Engineer: The target is an RNA-binding S4 domain-containing protein from Bacteria candidate phyla.

Target sequence: MLRIDLFLKKVGLLESRSKARSLIIKVNGMEKKLSYEIKIGDEIEILRKDGEYLRFQVLDIPSKSVRRDEREHYFKILEKGKATNFLEREQSFLKWLFENH

Starting minibinder: SEEEENELTFDFLKFLRQFAKAVDDLEEAKAEKKPEKEIEKIKKEIRKLVRKLRKVAKKSKNPQLKNLFEKSVKLRDKQLQ

Folding the sequences together gives this model.
């Protein structure tokens, strides 16, 4: 019962909820709205406009404020890096969308 | 600038994924024989997203975005037929 944008802020992966609008967020491979309620075990990928991305798994859902030294208790980083060509990155999606509909 | 074009590409892809979701929602709603009011709500969302795609494609100098926008228009027309 915690929105993904609030989770990101609480665990220090997002500076403010207003900056969530500049992200592409995928949960278990599917893009979700900022209001998506996270579940333990969700695999989440966030992609920023500058190309930085982080893929992580939710380990726990905070019920109150999270201290800086507790943040890593709530997620496990699976992969991080920087995308340099957004269209190339999304070629499988583009092909699926326009060739299968 | 290159940075501006990258941001336009990012925005286009974000709207395009929302468009793809709405297209899938429309197909599902038709298959489940949802009320016409619900189907029309999804059609309105599709039209709105194509307008957003048009605005981004118009600002971009990248011919790939313009081509993808044209494909989106054709898909919208097919889906709303």
């Amino acid at each position: 019962m915690l929105r993904i944008d609030l989770f990101l802020k609480k665990v220090g992966l997002l500076e403010s909820r207003s900056k969530a609008r500049s992200l592409i967020i995928k949960v278990n491979g599917m893009e979700k709205k900022l209001s998506y309620e996270i579940k333990i075990g969700d695999e989440i990928e966030i992609l920023r406009k500058d190309g930085e991305y982080l893929r992580f798994q939710v380990l726990d859902i905070p019920s109150k404020s999270v201290r800086r030294d507790e943040r890593e208790h709530y997620f496990k980083i699976l992969e991080k890096g920087k995308a340099t060509n957004f269209l190339e990155r999304e070629q499988s999606f583009l092909k699926w969308l326009f060739e299968n509909h | 600038s290159e940075e501006e074009e990258n941001e336009l590409t990012f925005d286009f892809l974000k709207f395009l994924r929302q468009f793809a979701k709405a297209v899938d929602d429309l197909e599902e709603a038709k298959a489940e024989k949802k009320p016409e009011k619900e189907i029309e709500k999804i059609k309105k969302e599709i039209r709105k997203l194509v307008r957003k795609l048009r605005k981004v494609a118009k600002k971009s100098k990248n011919p790939q975005l313009k081509n993808l926008f044209e494909k989106s228009v054709k898909l919208r027309d097919k889906q709303l037929q």

Analyst: All structures, and all verdicts on whether binding rises, falls or holds, are computed rather than measured.

Engineer: What comes of mutating the binder's Phe10 to Tyr, Asp11 to Tyr and Lys71 to Arg?

Analyst: Predicted affinity is much higher, making this mutant the running best. On helix 1, Tyr10 keeps most of the old packing and adds a hydrogen bond to the backbone of target Ser22, which may anchor the ring. Tyr11 trades a salt bridge with target Lys49 for packing, while Arg71 on helix 3 still meets target Phe98. No mutation can be credited separately.

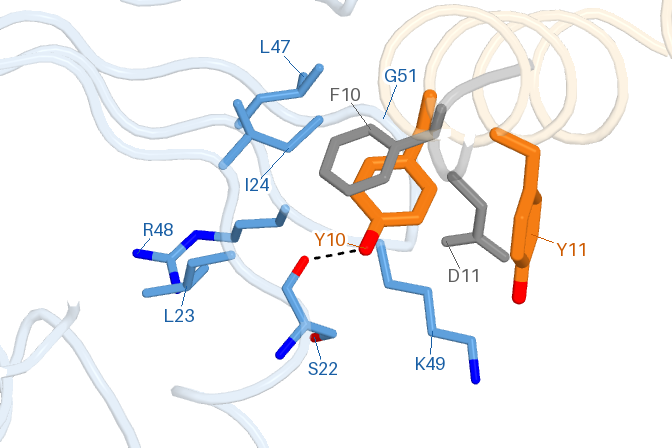
Phe10 to Tyr and Asp11 to Tyr near target Ser22, Ile24 and Lys49, with old side chains gray, new ones orange and target residues blue. Here and below, any dashes link polar atoms that lie close in one sampled model; a bond that most other predictions lack is treated as absent in the text.

Engineer: Carrying those forward, what about Asn6 to Glu and Lys14 to Gln?

Analyst: Predicted affinity is much lower. Position 6 leaves target Gly51 and Lys82 to hydrogen bond with the backbone of target Asn85 and Phe86, while position 14 stays peripheral. Neighbouring contacts shift too, suggesting that helix 1 sits less favorably.

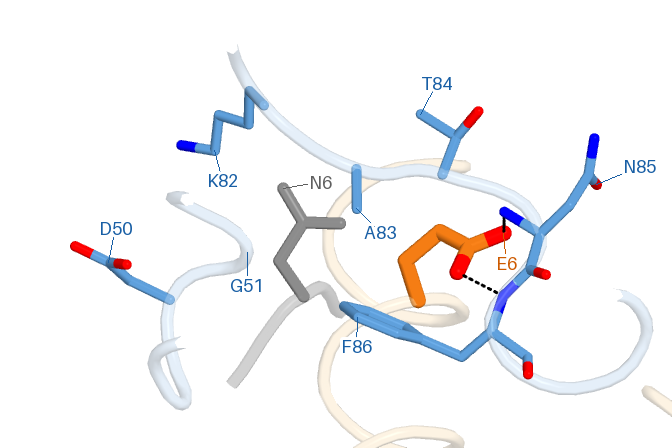
Asn6 to Glu near target Gly51, Lys82, Asn85 and Phe86.

Engineer: And Tyr10 to Arg with Lys78 to Asp?

Analyst: That gives far lower predicted affinity, with no reliable placement of the binder. Losing the aromatic ring could matter, as could reversing the charge of Lys78, which hydrogen bonds to the backbone of target His101 in the running best.

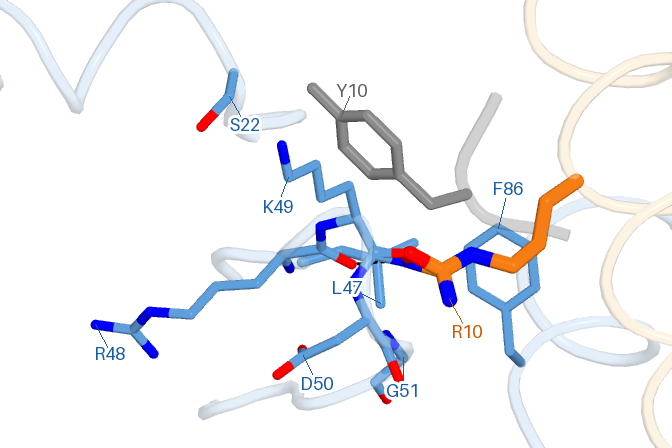
Tyr10 to Arg near target Ser22, Leu47, Arg48 and Lys49.

Engineer: How do Glu2 to Asp, Arg71 to Ile and Leu75 to Thr fare?

Analyst: They are much lower in predicted affinity. Ile71 still meets target Phe98, and position 2 has little contact to lose. Thr75, however, gives up leucine's packing against target Leu97, Phe98 and His101, plausibly being too short and polar for that patch.

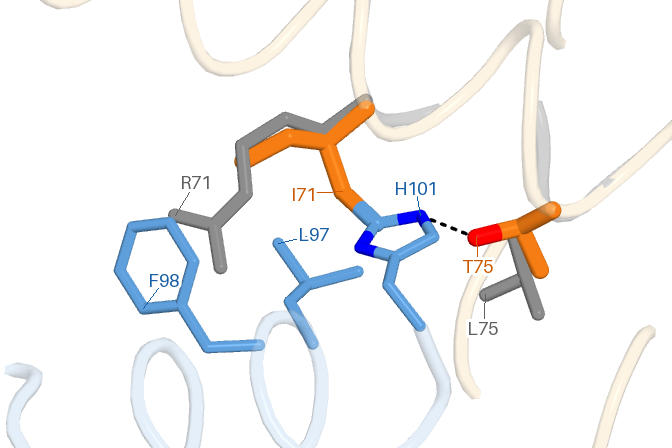
Leu75 to Thr and Arg71 to Ile beside target Leu97, Phe98 and His101.

Engineer: What about Glu2 to Gln, Glu7 to Gln and Leu68 to Ile?

Analyst: Predicted affinity ends up far lower. Gln2 makes no lasting contact, and Gln7 stays against target Asp50. On helix 3, Ile68 loses target Leu94 and only grazes target Leu87, so a side chain branching closer to the backbone may fit poorly.

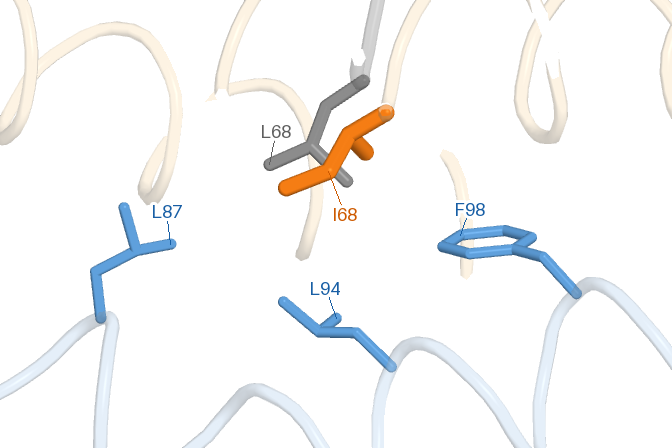
Leu68 to Ile with target Leu87, Leu94 and Phe98.

Engineer: Glu2 to Ser, Phe19 to Tyr and Arg71 to Phe?

Analyst: This mutant has much lower predicted affinity and an uncertain binding arrangement. Beforehand, Phe19 rests on target Leu97 and Arg71 on target Phe98. An added hydroxyl or a rigid ring might disturb that packing, but the cause is unresolved.

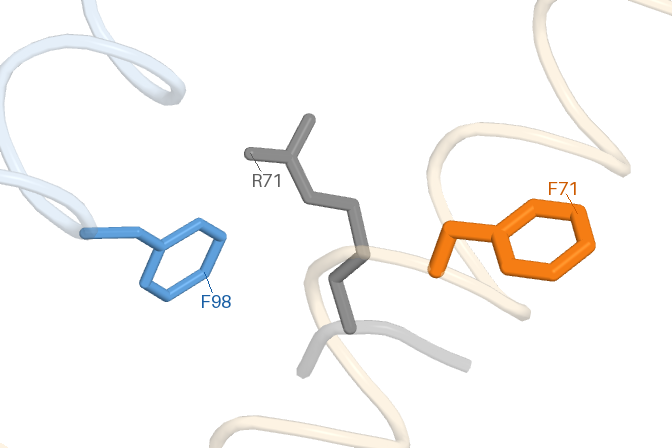
Arg71 to Phe beside target Phe98.

Engineer: What happens with Tyr10 to Trp, Gln64 to Leu and Ser72 to Glu?

Analyst: Predicted affinity is far lower, and no trustworthy complex emerges. Tryptophan lacks tyrosine's hydroxyl and may be too bulky beside target Ser22, while Glu72 could put a charge near target Phe98.

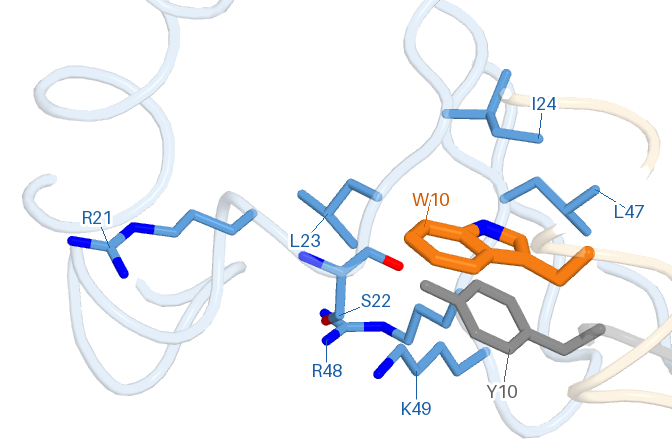
Tyr10 to Trp among target Ser22, Ile24, Leu47 and Lys49.

Engineer: And Asn6 to Phe, Ala20 to Arg and Glu27 to Asp?

Analyst: Together they leave predicted affinity much lower, with the binder's position in doubt. Small Ala20 normally nestles against target Phe93 and Leu97, where a long, charged arginine seems hard to accommodate. The other two mutations also alter contact residues and may contribute.

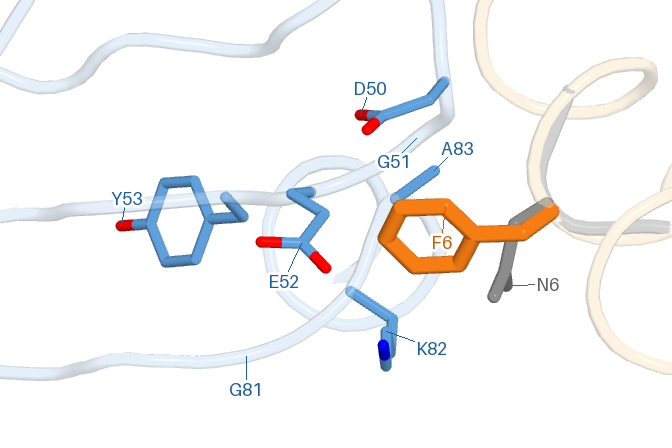
Asn6 to Phe, laid onto the earlier design's pose, near target Gly51 and Lys82.

Engineer: What if Tyr10 to Phe and Arg71 to Lys restore two starting residues?

Analyst: Predicted affinity is much lower, so Tyr11 alone cannot sustain the earlier gain. Lys71 still meets target Phe98. Phe10 packs broadly but cannot make the hydrogen bond to target Ser22, and binder Asn6 and Glu7 lose their partners, suggesting that the hydroxyl helps position helix 1.

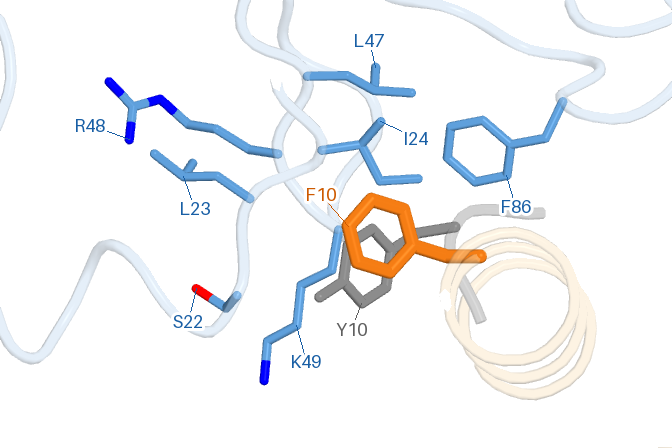
Tyr10 to Phe near target Ser22, Leu23, Ile24 and Phe86.

Engineer: How about Gln64 to Leu with Ser72 to Leu?

Analyst: The pair brings far lower predicted affinity. Leu72 gains packing against target Phe98, but position 64 lets go of target Leu87, and binder Leu16 loses target Leu97. Extra hydrophobic bulk on helix 3 may displace existing contacts.

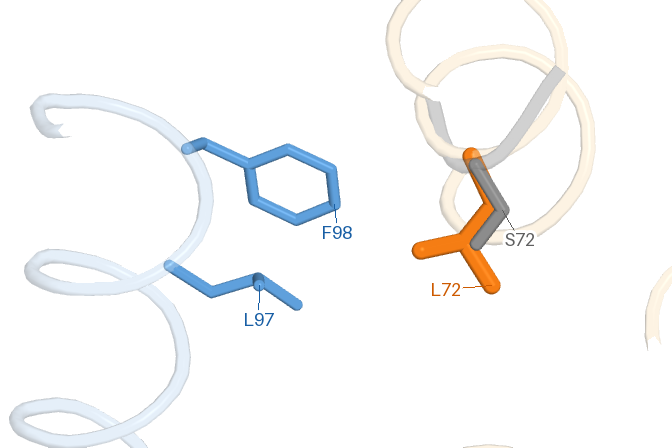
Ser72 to Leu beside target Leu97 and Phe98.

Engineer: Glu45 to Lys, Gln64 to Lys and Arg71 to Lys?

Analyst: Predicted affinity comes out much lower. Position 45 on helix 2 stays off the target, and the other two keep their partners. Helix 1 loses contact with target Asp50 and Gly51, but the contacts do not readily explain so large a drop.

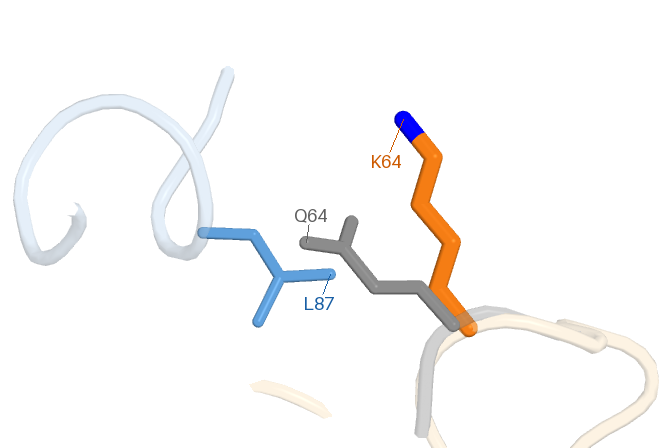
Gln64 to Lys beside target Leu87, with the old binder laid onto the new pose.

Engineer: What do Glu7 to Asp and Asn62 to Gln do?

Analyst: They make predicted affinity far lower. The shorter Asp7 leaves target Asp50 for a salt bridge with target Lys49, and binder Asn6 loses its packing. Loop position 62 stays marginal. The new bridge may come at the cost of how helix 1 sits.

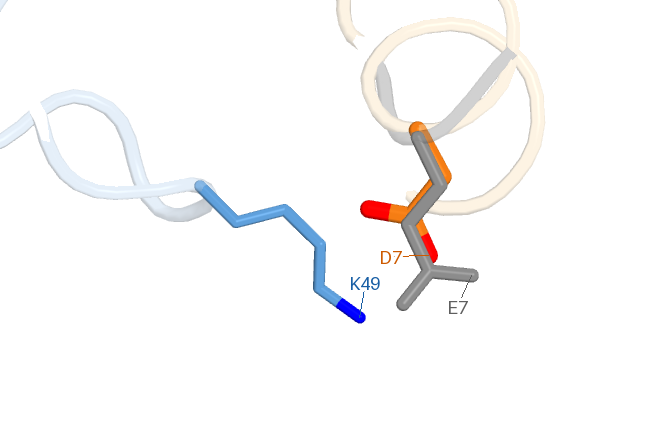
Glu7 to Asp beside target Lys49, with the old binder laid onto the new pose.

Engineer: And Glu2 to Met, Leu68 to Met and Leu75 to Met?

Analyst: Much lower predicted affinity results, without a dependable pose. The two leucines ordinarily cover target Leu94, Leu97, Phe98 and His101. Methionine is also hydrophobic but more flexible, so shape may matter here.

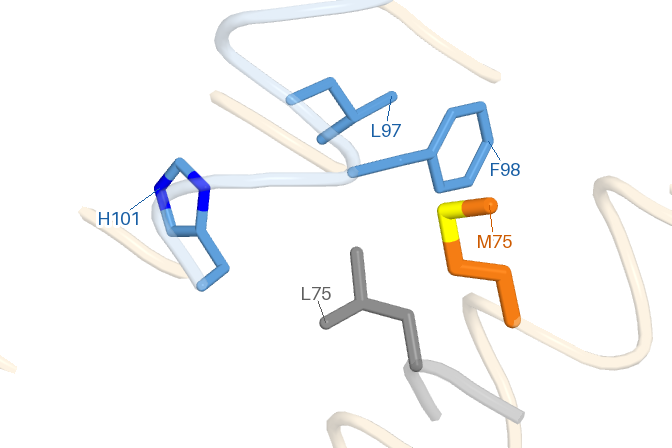
Leu75 to Met, laid onto the earlier design's pose, near target Leu97, Phe98 and His101.

Engineer: What about Asp24 to Val with Leu65 to Phe?

Analyst: Predicted affinity is lower. Val24 on helix 1 still touches target Trp96 but cannot keep the hydrogen bond to target His101, a possible cause. Phe65, like leucine, only brushes target Leu87. A new hydrogen bond from binder Tyr11 to target Lys49 apparently does not compensate.

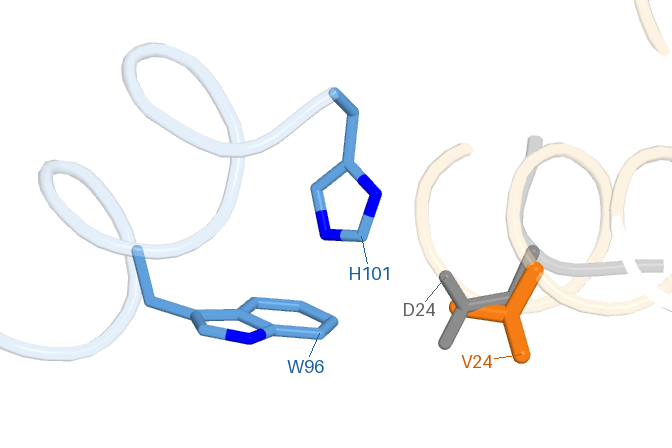
Asp24 to Val beside target Trp96 and His101.

Engineer: Leu13 to Phe, Ala20 to Pro and Leu75 to Glu?

Analyst: Predicted affinity is far lower, and the binder's placement is unresolved. Each mutation is suspect: phenylalanine may crowd target Phe86 and Leu87, proline tends to break helices, and glutamate puts charge where leucine covers a largely hydrophobic patch.

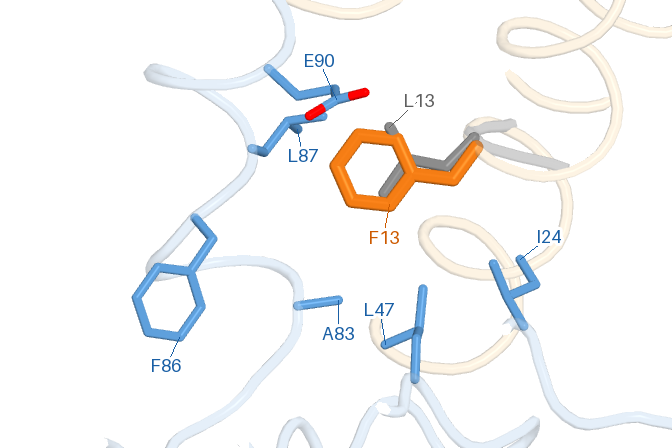
Leu13 to Phe near target Phe86, Leu87 and Glu90.

Engineer: How does Asn6 to Asp with Lys78 to Glu compare?

Analyst: Its predicted affinity is much lower than that of the running best. Asp6 loses target Gly51 and Lys82, and Glu78 loses the hydrogen bond to target His101. That residue ends the modelled chain, so its terminal carboxylate might repel an acid.

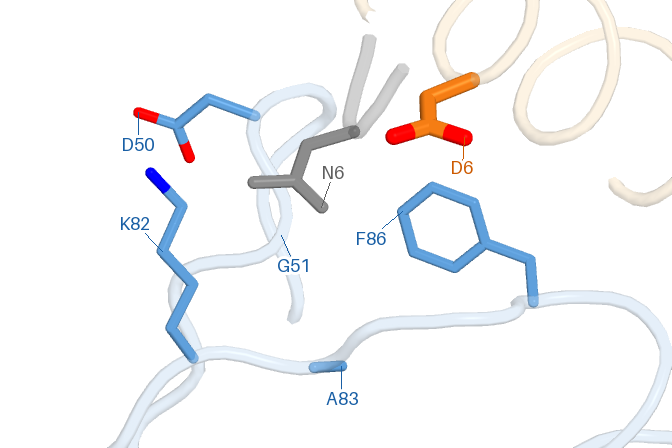
Asn6 to Asp near target Gly51, Lys82 and Phe86.

Engineer: And Tyr10 to Phe with Glu45 to Lys?

Analyst: Here predicted affinity is far lower. The hydrogen bond to target Ser22 disappears, and Lys45 sits near the like charge of target Lys33. Both mutants restoring Phe10 point to a role for the hydroxyl, though neither isolates it.

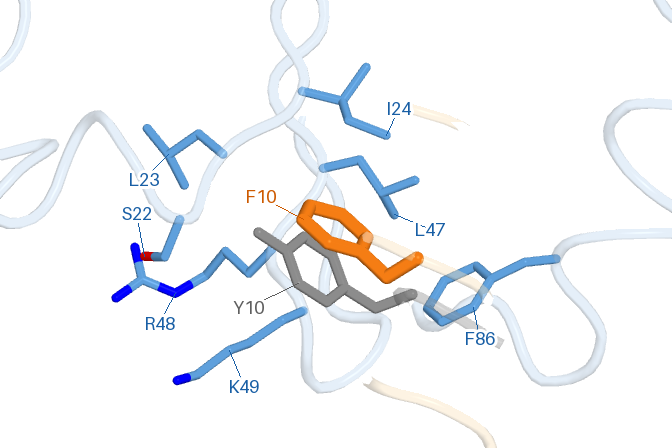
Tyr10 to Phe among target Ser22, Leu47, Lys49 and Phe86.

Engineer: How does Leu13 to Val with Leu68 to Glu fare?

Analyst: The mutant is much lower in predicted affinity, and where it sits on the target is unclear. In the running best, Leu13 lies against target Phe86 and Leu87, and Leu68 against target Leu94. Valine may be too short to fill the first site, while glutamate would bring a charge to the hydrophobic second one.

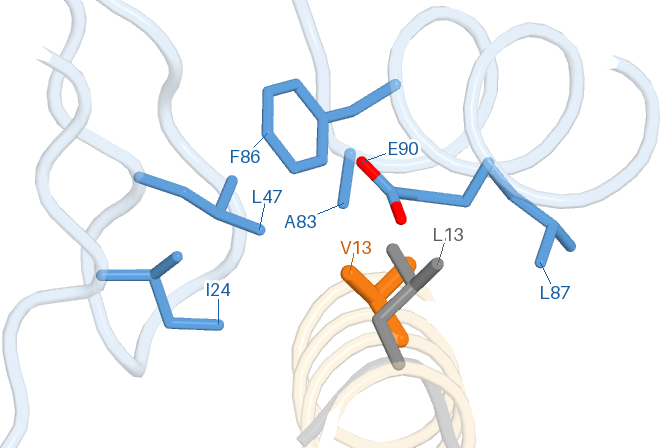
Leu13 to Val near target Phe86, Leu87 and Glu90.

Engineer: What about Asn6 to Gln with Glu7 to Gln?

Analyst: Predicted affinity is higher, and this mutant becomes the running best. One carbon longer, Gln6 gives up target Gly51 but keeps target Lys82, and hydrogen bonds to the backbone of target Ala83 and Thr84 and to the Thr84 side chain. Gln7 stays against target Asp50, probably with less repulsion than glutamate. Either or both could be responsible.

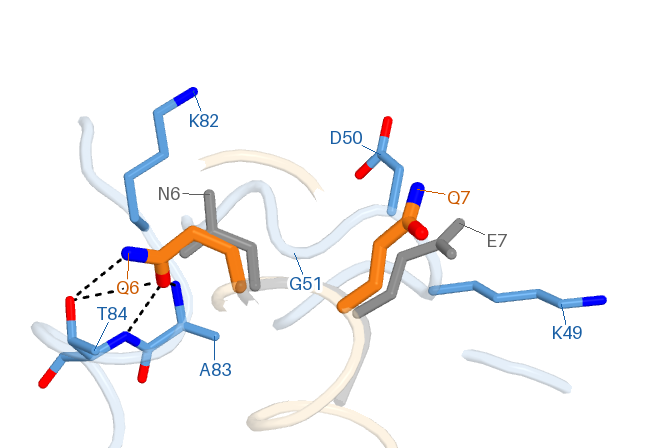
Asn6 to Gln and Glu7 to Gln near target Asp50, Lys82, Ala83 and Thr84.

Engineer: Which design is best overall?

Analyst: That one, with predicted affinity far higher than at the start. It carries Asn6 to Gln, Glu7 to Gln, Phe10 to Tyr, Asp11 to Tyr and Lys71 to Arg.

Final sequence: SEEEEQQLTYYFLKFLRQFAKAVDDLEEAKAEKKPEKEIEKIKKEIRKLVRKLRKVAKKSKNPQLKNLFERSVKLRDKQLQ

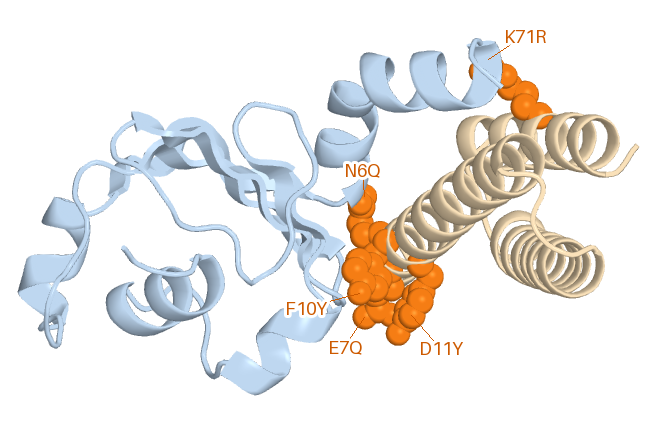
The final complex, with the target pale blue, the binder pale orange and side chains that differ from the start as orange spheres.

Engineer: What does this target want from a binder?

Analyst: The predictions favor neutral hydrogen bonding groups early in helix 1: Gln6 reaching target Ala83 and Thr84, Gln7 beside target Asp50, and Tyr10 packing its ring while bonding to target Ser22.

They also favor closely fitted hydrophobic side chains along the target helix from Phe86 to Phe98, supplied by binder Leu13, Leu16, Phe19, Leu68, Leu75 and a small Ala20. Long polar residues border these: binder Arg17 forms salt bridges with target Glu31 and Glu90, while binder Gln64, Arg71 and Lys78 meet target Leu87, Phe98 and His101, respectively.

The predictions disfavor acids at binder positions 6 and 78, replacing Tyr10 or Ala20, and reshaping the leucines at 13, 68 and 75. Because the mutations come in groups, each of these preferences remains an inference.